The target is Peptidase E from the Patescibacteria group.

Target sequence: MTKYILHGGNTGRKTDDNKNFFYEITRGLSDPVKVLCVYYAKEDKSKWQELFENDQENFSSASPQKVLIFEMANDKTIAFVEQIKSADVIYMRGGNSTHILQEYLEKVDDLEKLWSGKVVAGSSAGAIVLSEYYYENNDEVRPYNKGLGILPIKTFCHYTEEQSDKLTKLKEYGENMETIYTIPDEKFFIIER

Starting minibinder: MRSPVTVRVFDDYVEIELRNIRARVYFFDDGLELEFRTPSGDIVRAKESSFPEALRTLRRALS

Here is the predicted structure of the unmutated complex.
Amino acid sequence: MTKYILHGGNTGRKTDDNKNFFYEITRGLSDPVKVLCVYYAKEDKSKWQELFENDQENFSSASPQKVLIFEMANDKTIAFVEQIKSADVIYMRGGNSTHILQEYLEKVDDLEKLWSGKVVAGSSAGAIVLSEYYYENNDEVRPYNKGLGILPIKTFCHYTEEQSDKLTKLKEYGENMETIYTIPDEKFFIIER
Amino acid sequence: MRSPVTVRVFDDYVEIELRNIRARVYFFDDGLELEFRTPSGDIVRAKESSFPEALRTLRRALS
């Protein structure tokens, strides 16, 4: 089974909920845990190193007894494929462009098979990209889109109850799905398939 | 349209039945865990702060 962990967004906050999210990603994995951190959703690549350092702190503080090895995803597809093969965890942080993240991931042949049996965690853009259909809070012109379809679901990250009308539109967009995930900031779902 | 919900209480969890999906809510010192299996067989887990929150999560997921 592949363990998918879908996070609603705002991983930068130092809260118990976010600590639980980072803890659950490595829980039960044998030391050393190899964590591949993916920042393709952040268009400005000059920010990737800062995000990488922040996430190393996020993971380490959540699991202080674990031995963790971190690697930043290379923006070259051949290298990225090799990194996925060697990783125990693929962690995809959110950013300002789900579309760009999706373009990088679409270059990888049989991505779902390639990371089968691993932990795949995503926050915000990194979560919604895995679904068949999603709501994109950063795109006022085209807020409803089709994702990779790795999970046969619809996903609404950063959810608040004030957005129930937008959720209704997501339910109507595209094909019906067996489940729809509404994920507030700092909350997460674990989906084993 | 709202579907009726069946609730059964066991020692370690509460079982909820909604639209032929049987879900469980486990009670821990630091909160609740909602667990259910989707029609395609996926096992889904989410942490919740209260039982009403868990039920809302389940209803929204199974819309």
């Amino acid at each position: 089974m592949t363990k998918y962990i879908l996070h609603g967004g705002n991983t930068g906050r130092k809260t118990d909920d976010n600590k639980n999210f980072f803890y659950e990603i490595t829980r039960g994995l044998s030391d050393p845990v190899k964590v591949l951190c993916v920042y393709y959703a952040k268009e400005d690549k000059s920010k990737w190193q800062e995000l990488f350092e922040n996430d190393q702190e996020n993971f380490s503080s959540a699991s202080p007894q674990k031995v963790l090895i971190f690697e930043m995803a290379n923006d070259k597809t051949i290298a990225f494929v090799e990194q996925i093969k060697s990783a125990d965890v693929i962690y995809m942080r959110g950013g300002n462009s789900t579309h760009i993240l999706q373009e990088y991931l679409e270059k990888v042949d049989d991505l779902e098979k390639l990371w089968s049996g691993k932990v795949v965690a995503g926050s915000s853009a990194g979560a919604i990209v895995l679904s068949e259909y999603y709501y994109e809070n950063n795109d006022e012109v085209r807020p409803y889109n089709k994702g990779l379809g790795i999970l046969p679901i619809k996903t609404f990250c950063h959810y608040t109850e004030e957005q129930s009308d937008k959720l209704t539109k997501l339910k109507e967009y595209g094909e019906n799905m067996e489940t729809i995930y509404t994920i507030p900031d700092e909350k997460f779902f674990i989906i084993e398939r | 349209m709202r579907s009726p919900v069946t609730v059964r209480v066991f020692d370690d969890y509460v079982e909820i039945e909604l639209r032929n999906i049987r879900a469980r809510v486990y009670f821990f010192d630091d909160g609740l865990e909602l667990e259910f299996r989707t029609p395609s067989g996926d096992i889904v887990r989410a942490k919740e702060s209260s039982f009403p929150e868990a039920l809302r999560t389940l209803r929204r997921a199974l819309s």

All structures and binding effects described here come from computer predictions, not laboratory measurements.

Step 1 swaps P39R and V44E into the starting design, the initial parent. Binder Pro39 rests against target Glu178, and Val44 against target Tyr181 and Ile191. Following these swaps, predicted binding is sharply reduced. No reliable complex emerges, possibly because a charge suits that hydrophobic patch poorly.

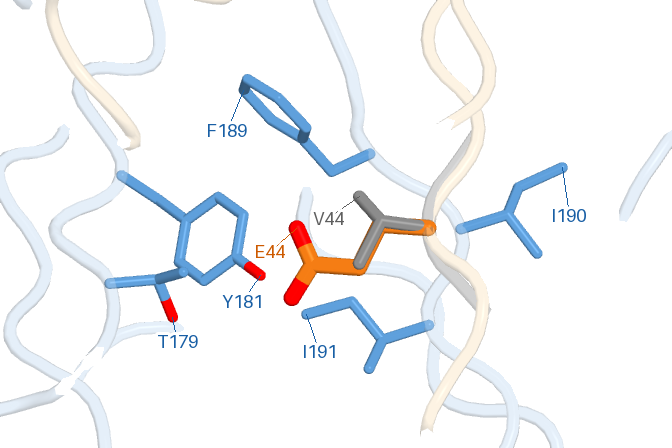
V44E overlaid on the parent's pose near target Tyr181 and Ile191, with the old side chain gray, the new one orange and target residues blue. Throughout, dashed lines are the polar contacts of just the one model drawn; the text counts only contacts that most of the models share.

Step 2 makes R45V and L62I. Binder Arg45 pairs backbones with target Ile190 and forms a salt bridge with Glu192, while Leu62 grazes target Glu178 and Thr179. In terms of predicted binding, this is far behind the parent. The placement becomes uncertain; valine could keep the strand pairing, but not the salt bridge.

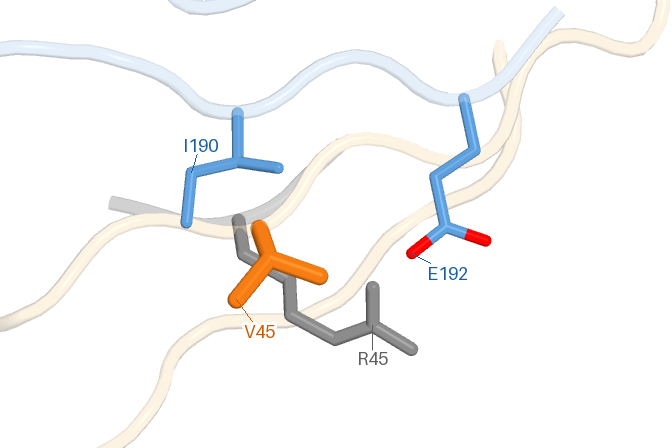
R45V beside target Ile190 and Glu192.

Step 3 combines R45Y, R60A and L62Y. Besides binder Arg45 and Leu62, this replaces Arg60, which lies against target Tyr159, hydrogen-bonds to Thr182 and pairs with the charge of Glu161. The change seems to hurt predicted binding badly. No dependable pose remains, perhaps because both arginines' salt bridges go at once.

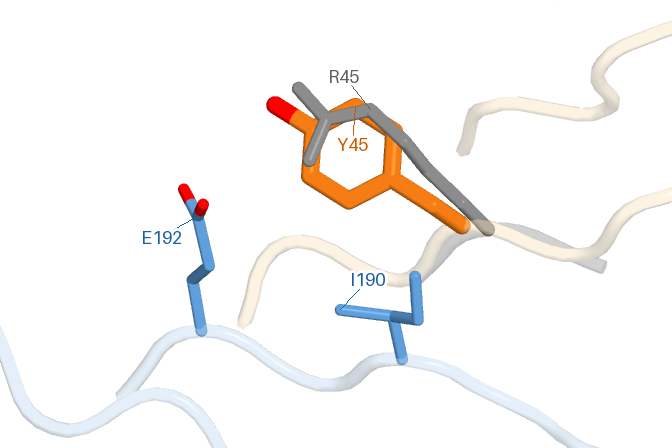
R45Y beside target Ile190 and Glu192.

Step 4 tries F36I, P39I and R60Y. Binder Phe36 brushes target Thr179, Pro39 meets Glu178, and Arg60 reaches Tyr159, Glu161 and Thr182. Carrying these swaps, the binder is expected to attach much less firmly. With no trustworthy pose, the cause is unclear.

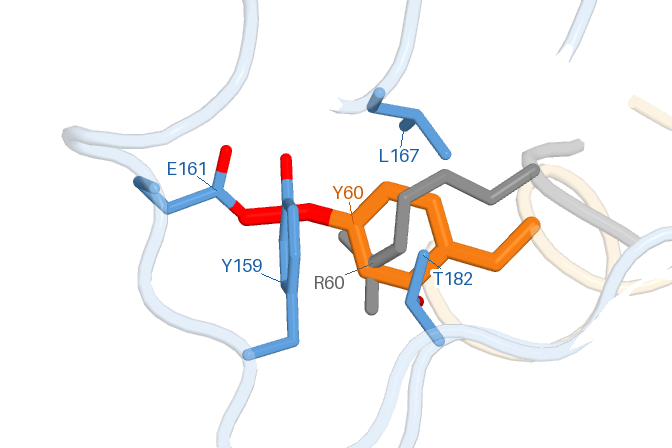
R60Y among target Tyr159, Glu161, Leu167 and Thr182.

Step 5 brings D42R, A46Y and L62A. Binder Asp42 touches target Ile191 and forms a salt bridge with Arg193, though it lies near the acidic Glu178. Ala46 sits on target Phe189, and Leu62 is peripheral. Following these swaps, predicted binding falls steeply. The complex is unresolved; arginine might repel target Arg193, and tyrosine might crowd Phe189.

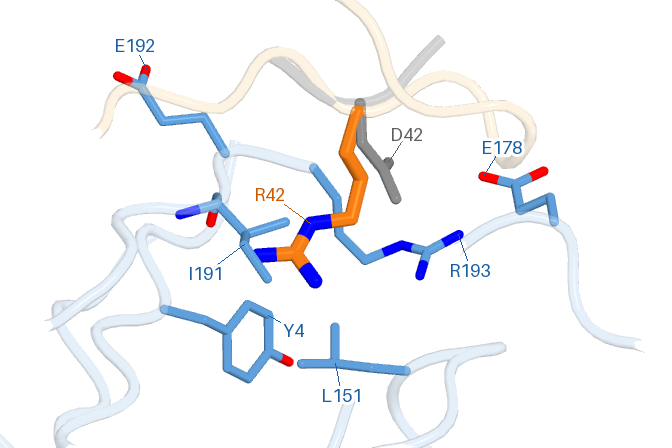
D42R overlaid on the parent's pose near target Glu178, Ile191 and Arg193.

Step 6 makes D42T, A46V and A61P. Binder Asp42 and Ala46 face target Arg193 and Phe189, and helical Ala61 shares a backbone hydrogen bond with target Ile180. For predicted binding, this is a large loss against the parent. No clear pose forms. Threonine cannot make the salt bridge, and proline may distort the helix end.

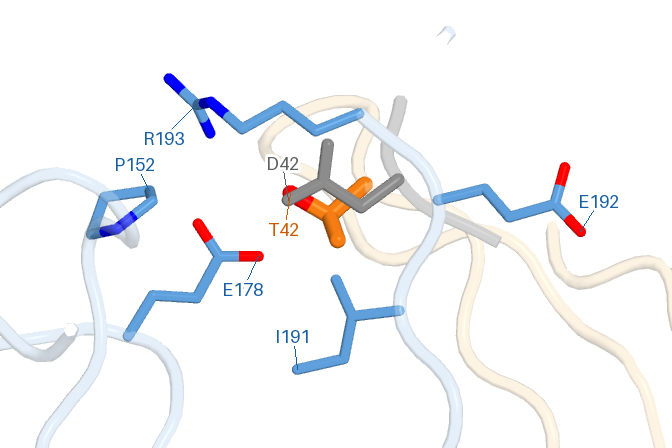
D42T near target Glu178, Ile191 and Arg193.

Step 7 pairs F36L with A61N, at the binder's light touch on target Thr179 and its backbone link to Ile180. The change seems to hurt greatly in the prediction. The binder finds no definite position, and the parent's contacts do not explain why.

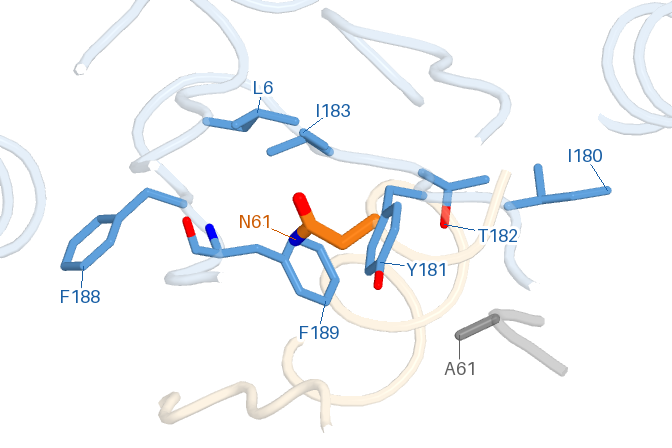
A61N overlaid on the parent's pose near target Ile180, Tyr181 and Thr182.

Step 8 tries D42E and I43H. Binder Asp42 pairs with target Arg193, and Ile43 bonds backbone to backbone with Glu192. Carrying both, the binder is predicted to hold far less firmly. The pose is uncertain although the acid is retained, so side-chain length or isoleucine's preference for strands may matter.

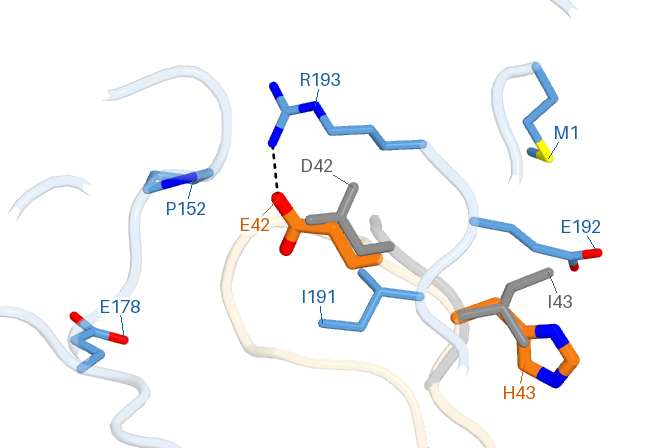
D42E and I43H near target Ile191, Glu192 and Arg193.

Step 9 combines D42E, A61H and S63W. Binder Asp42 and Ala61 engage target Arg193 and Ile180, and the terminal Ser63 leans on Lys171. Following these swaps, computed binding is greatly reduced. Again no convincing complex forms; the longer acid or either new ring could fit poorly.

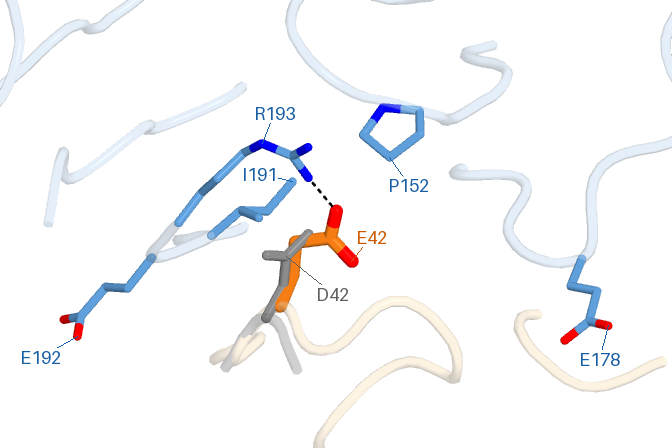
D42E near target Glu178, Ile191 and Arg193.

Step 10 makes S40D, K47F and S63Q. Binder Ser40 hydrogen-bonds to target Glu178, Lys47 skims Asn20 and Phe188, and Ser63 touches Lys171. In terms of predicted binding, this is an improvement, and it becomes the parent.

Binder Phe47 lies against target Glu24, Phe188 and Ile190, Gln63 adds Ile180, and Asp40 trades its hydrogen bonds for contact with Pro152. Binder Arg45 switches its salt bridge from target Glu192 to Glu24, while Thr38 loses a hydrogen bond to Glu178 and Asp42 escapes that residue's charge. Covering hydrophobic strand residues with a ring plausibly helps, though no swap is isolated.

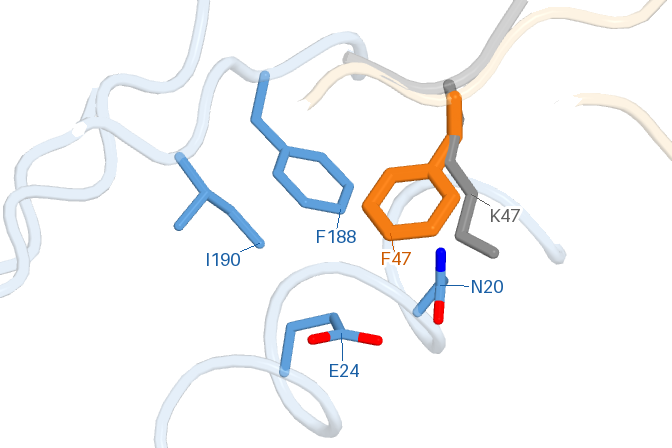
K47F among target Asn20, Glu24, Phe188 and Ile190.

Step 11 introduces P39E, D40E and Q63D. Binder Pro39 touches target Glu178, Asp40 touches Pro152, and Gln63 spans Lys171 and Ile180. The change seems to hurt predicted binding severely. Binder Glu40 keeps its contact, and Asp63 gains a salt bridge to target Lys171 but loses Ile180. Binder Glu39 now sits near target Glu178 and Arg45 near Lys3, so repulsion may outweigh the new bridge.

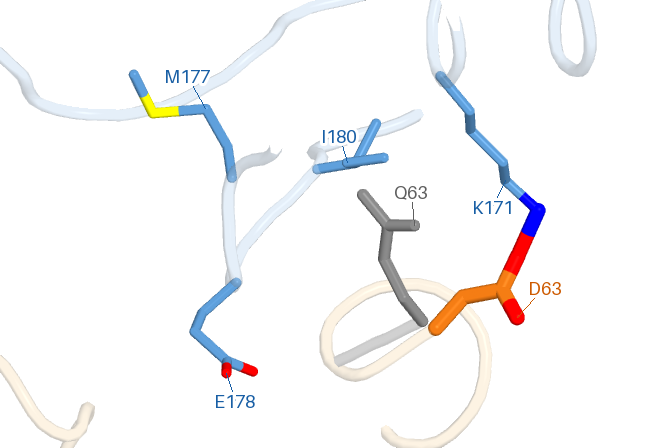
Q63D near target Lys171, Glu178 and Ile180.

Step 12 makes R60L and A61T. Binder Arg60 contacts target Tyr159, Glu161 and Thr182, and Ala61 offers its backbone bond to Ile180. Carrying these swaps, the binder is expected to attach much more firmly, and this variant becomes the parent.

Binder Thr61 keeps that bond and nestles against target Thr179 and Tyr181, while Leu60 gives up the salt bridge and only grazes Leu167, Ile180 and Thr182. Binder Thr38 settles on target Thr179, Asp40 and Gln63 reach Glu178, and Val44 loses contact with Phe189 and Ile191. Threonine's small branched side chain may fill space that alanine leaves empty.

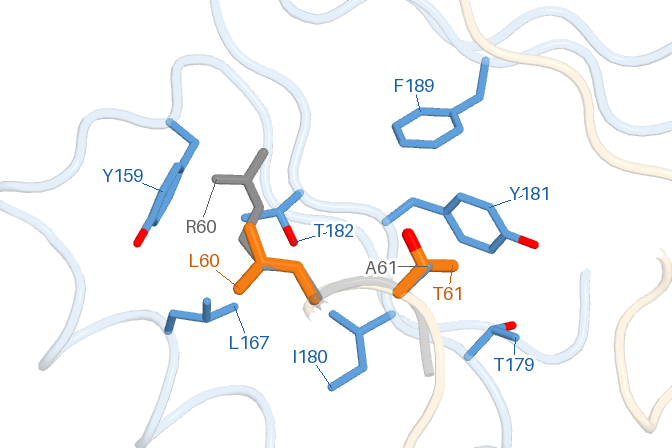
A61T and R60L near target Leu167, Thr179, Ile180 and Tyr181.

Step 13 tries F47M, L62E and Q63L. Binder Phe47 covers target Glu24, Phe188 and Ile190, Leu62 brushes Glu178 and Thr179, and Gln63 lies along Glu178 to Ile180. Following these swaps, predicted binding drops sharply. Binder Glu62 gains a salt bridge to target Lys171 and a backbone bond to Ile180, but Met47 touches only Phe188, Leu63 packs only against Thr179, and Thr38 and Thr61 leave Thr179. The lost packing probably costs more than the additions repay.

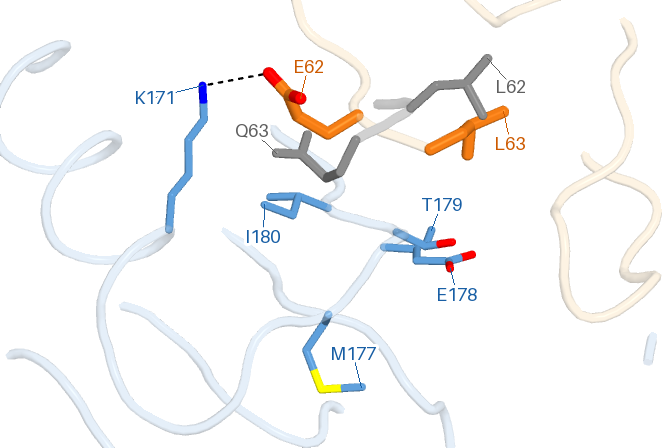
Q63L and L62E near target Lys171, Glu178, Thr179 and Ile180.

Step 14 makes R19K, S49D and R56K. Binder Arg19 and Ser49 have no lasting target contact, and Arg56 just reaches target Glu161. For predicted binding, this is neither a real gain nor a loss, and the parent stays. Binder Lys56 bridges to target Glu161, and Asp49 to Lys187 while nearing the acidic Asp17. These peripheral charges apparently add little or cancel out.

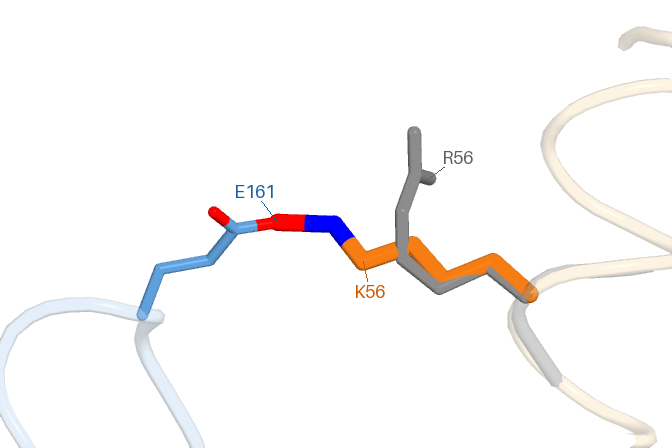
R56K beside target Glu161.

Step 15 pairs R45E with F47D. Binder Arg45 bridges to target Glu24 and lies on Ile190, near Arg27; Phe47 covers Glu24, Phe188 and Ile190. The change seems to hurt predicted binding heavily. No reliable pose survives, likely because two acids now face target Glu24 and the hydrophobic patch loses its cover.

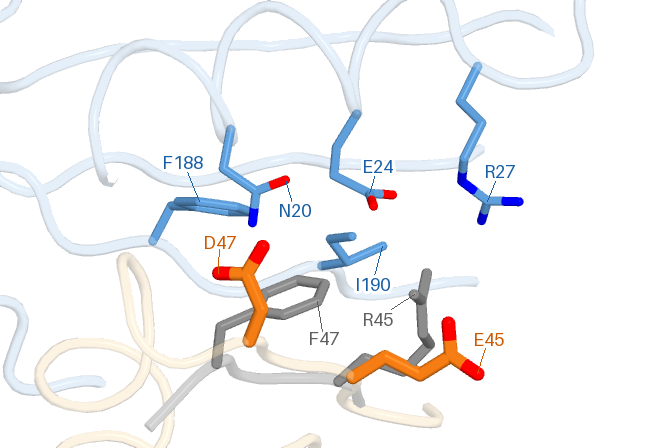
R45E and F47D overlaid on the parent's pose near target Glu24, Arg27, Phe188 and Ile190.

Step 16 tries F28Y and D40S. Binder Phe28 makes no consistent target contact, and Asp40 rests on target Glu178. Carrying both, the binder is expected to attach about as firmly, and the parent is kept. Binder Ser40 restores hydrogen bonds to target Glu178, and Ile43 picks up Met1. The aspartate thus looks dispensable, pointing to the other swaps as the source of step 10's gain.

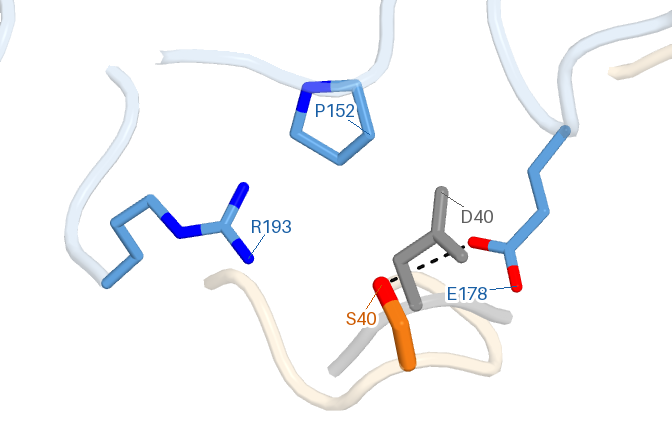
D40S near target Pro152, Glu178 and Arg193.

Step 17 makes P39L and L60R. Binder Pro39 touches target Glu178, and Leu60 lightly meets Leu167, Ile180 and Thr182. Following these swaps, predicted binding is essentially unaltered, so neither is kept. Binder Leu39 adds a backbone hydrogen bond to target Glu178, Asp40 sits near that residue's like charge, and Arg60 regains Tyr159 and the Glu161 salt bridge. This suggests that Thr61 matters more than Leu60 in step 12, although P39L blurs the comparison.

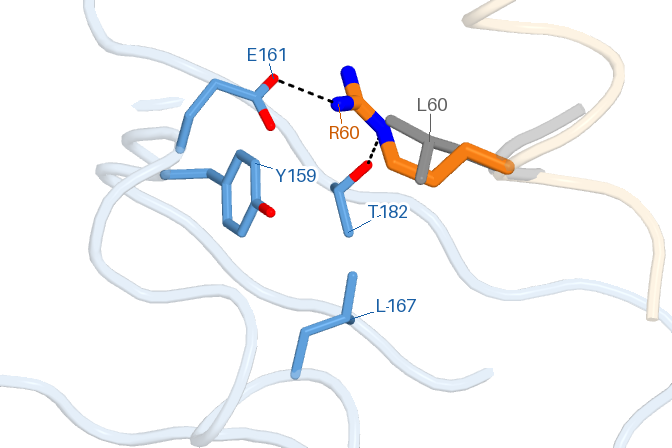
L60R among target Tyr159, Glu161, Leu167 and Thr182.

The best design comes from step 12. It carries S40D, K47F, R60L, A61T and S63Q, has a confidently modelled interface, and is predicted to bind far better than the start.

Final sequence: MRSPVTVRVFDDYVEIELRNIRARVYFFDDGLELEFRTPDGDIVRAFESSFPEALRTLRLTLQ

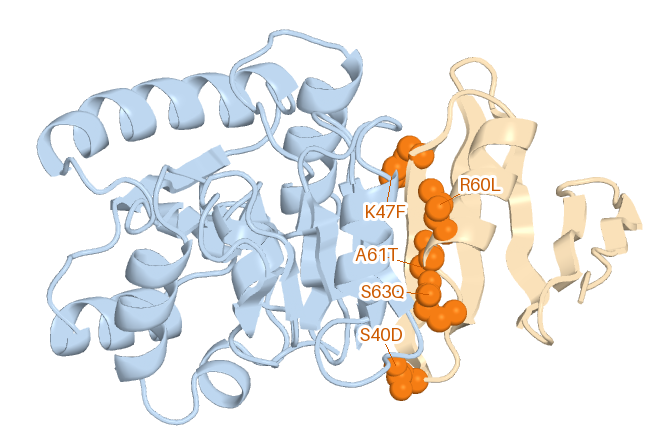
The final complex, with the target pale blue, the binder pale orange and side chains that differ from the start as orange spheres.

Against this target, the predictions favor a binder strand whose positions 43 and 45 pair backbones with target Glu192 and Ile190. Along it, they favor a short acid at 42 for target Arg193, small hydrophobic residues at 44 and 46 for Tyr181 and Phe189, arginine at 45 for Glu24, and an aromatic ring at 47 over Phe188 and Ile190. At the binder's helix end, they favor threonine at 61 against target Thr179 and Tyr181, its backbone bonded to Ile180, with glutamine at 63 alongside. Binder positions 40 and 60 appear more flexible.

The changes to avoid, all tested only in combination, are replacing binder Asp42 or Arg45, placing acids at 39, 44 or 47, and putting proline, asparagine or histidine at 61. Extra salt bridges at the rim bring no predicted gain in these variants, and are a poor trade for packing against the target's strands.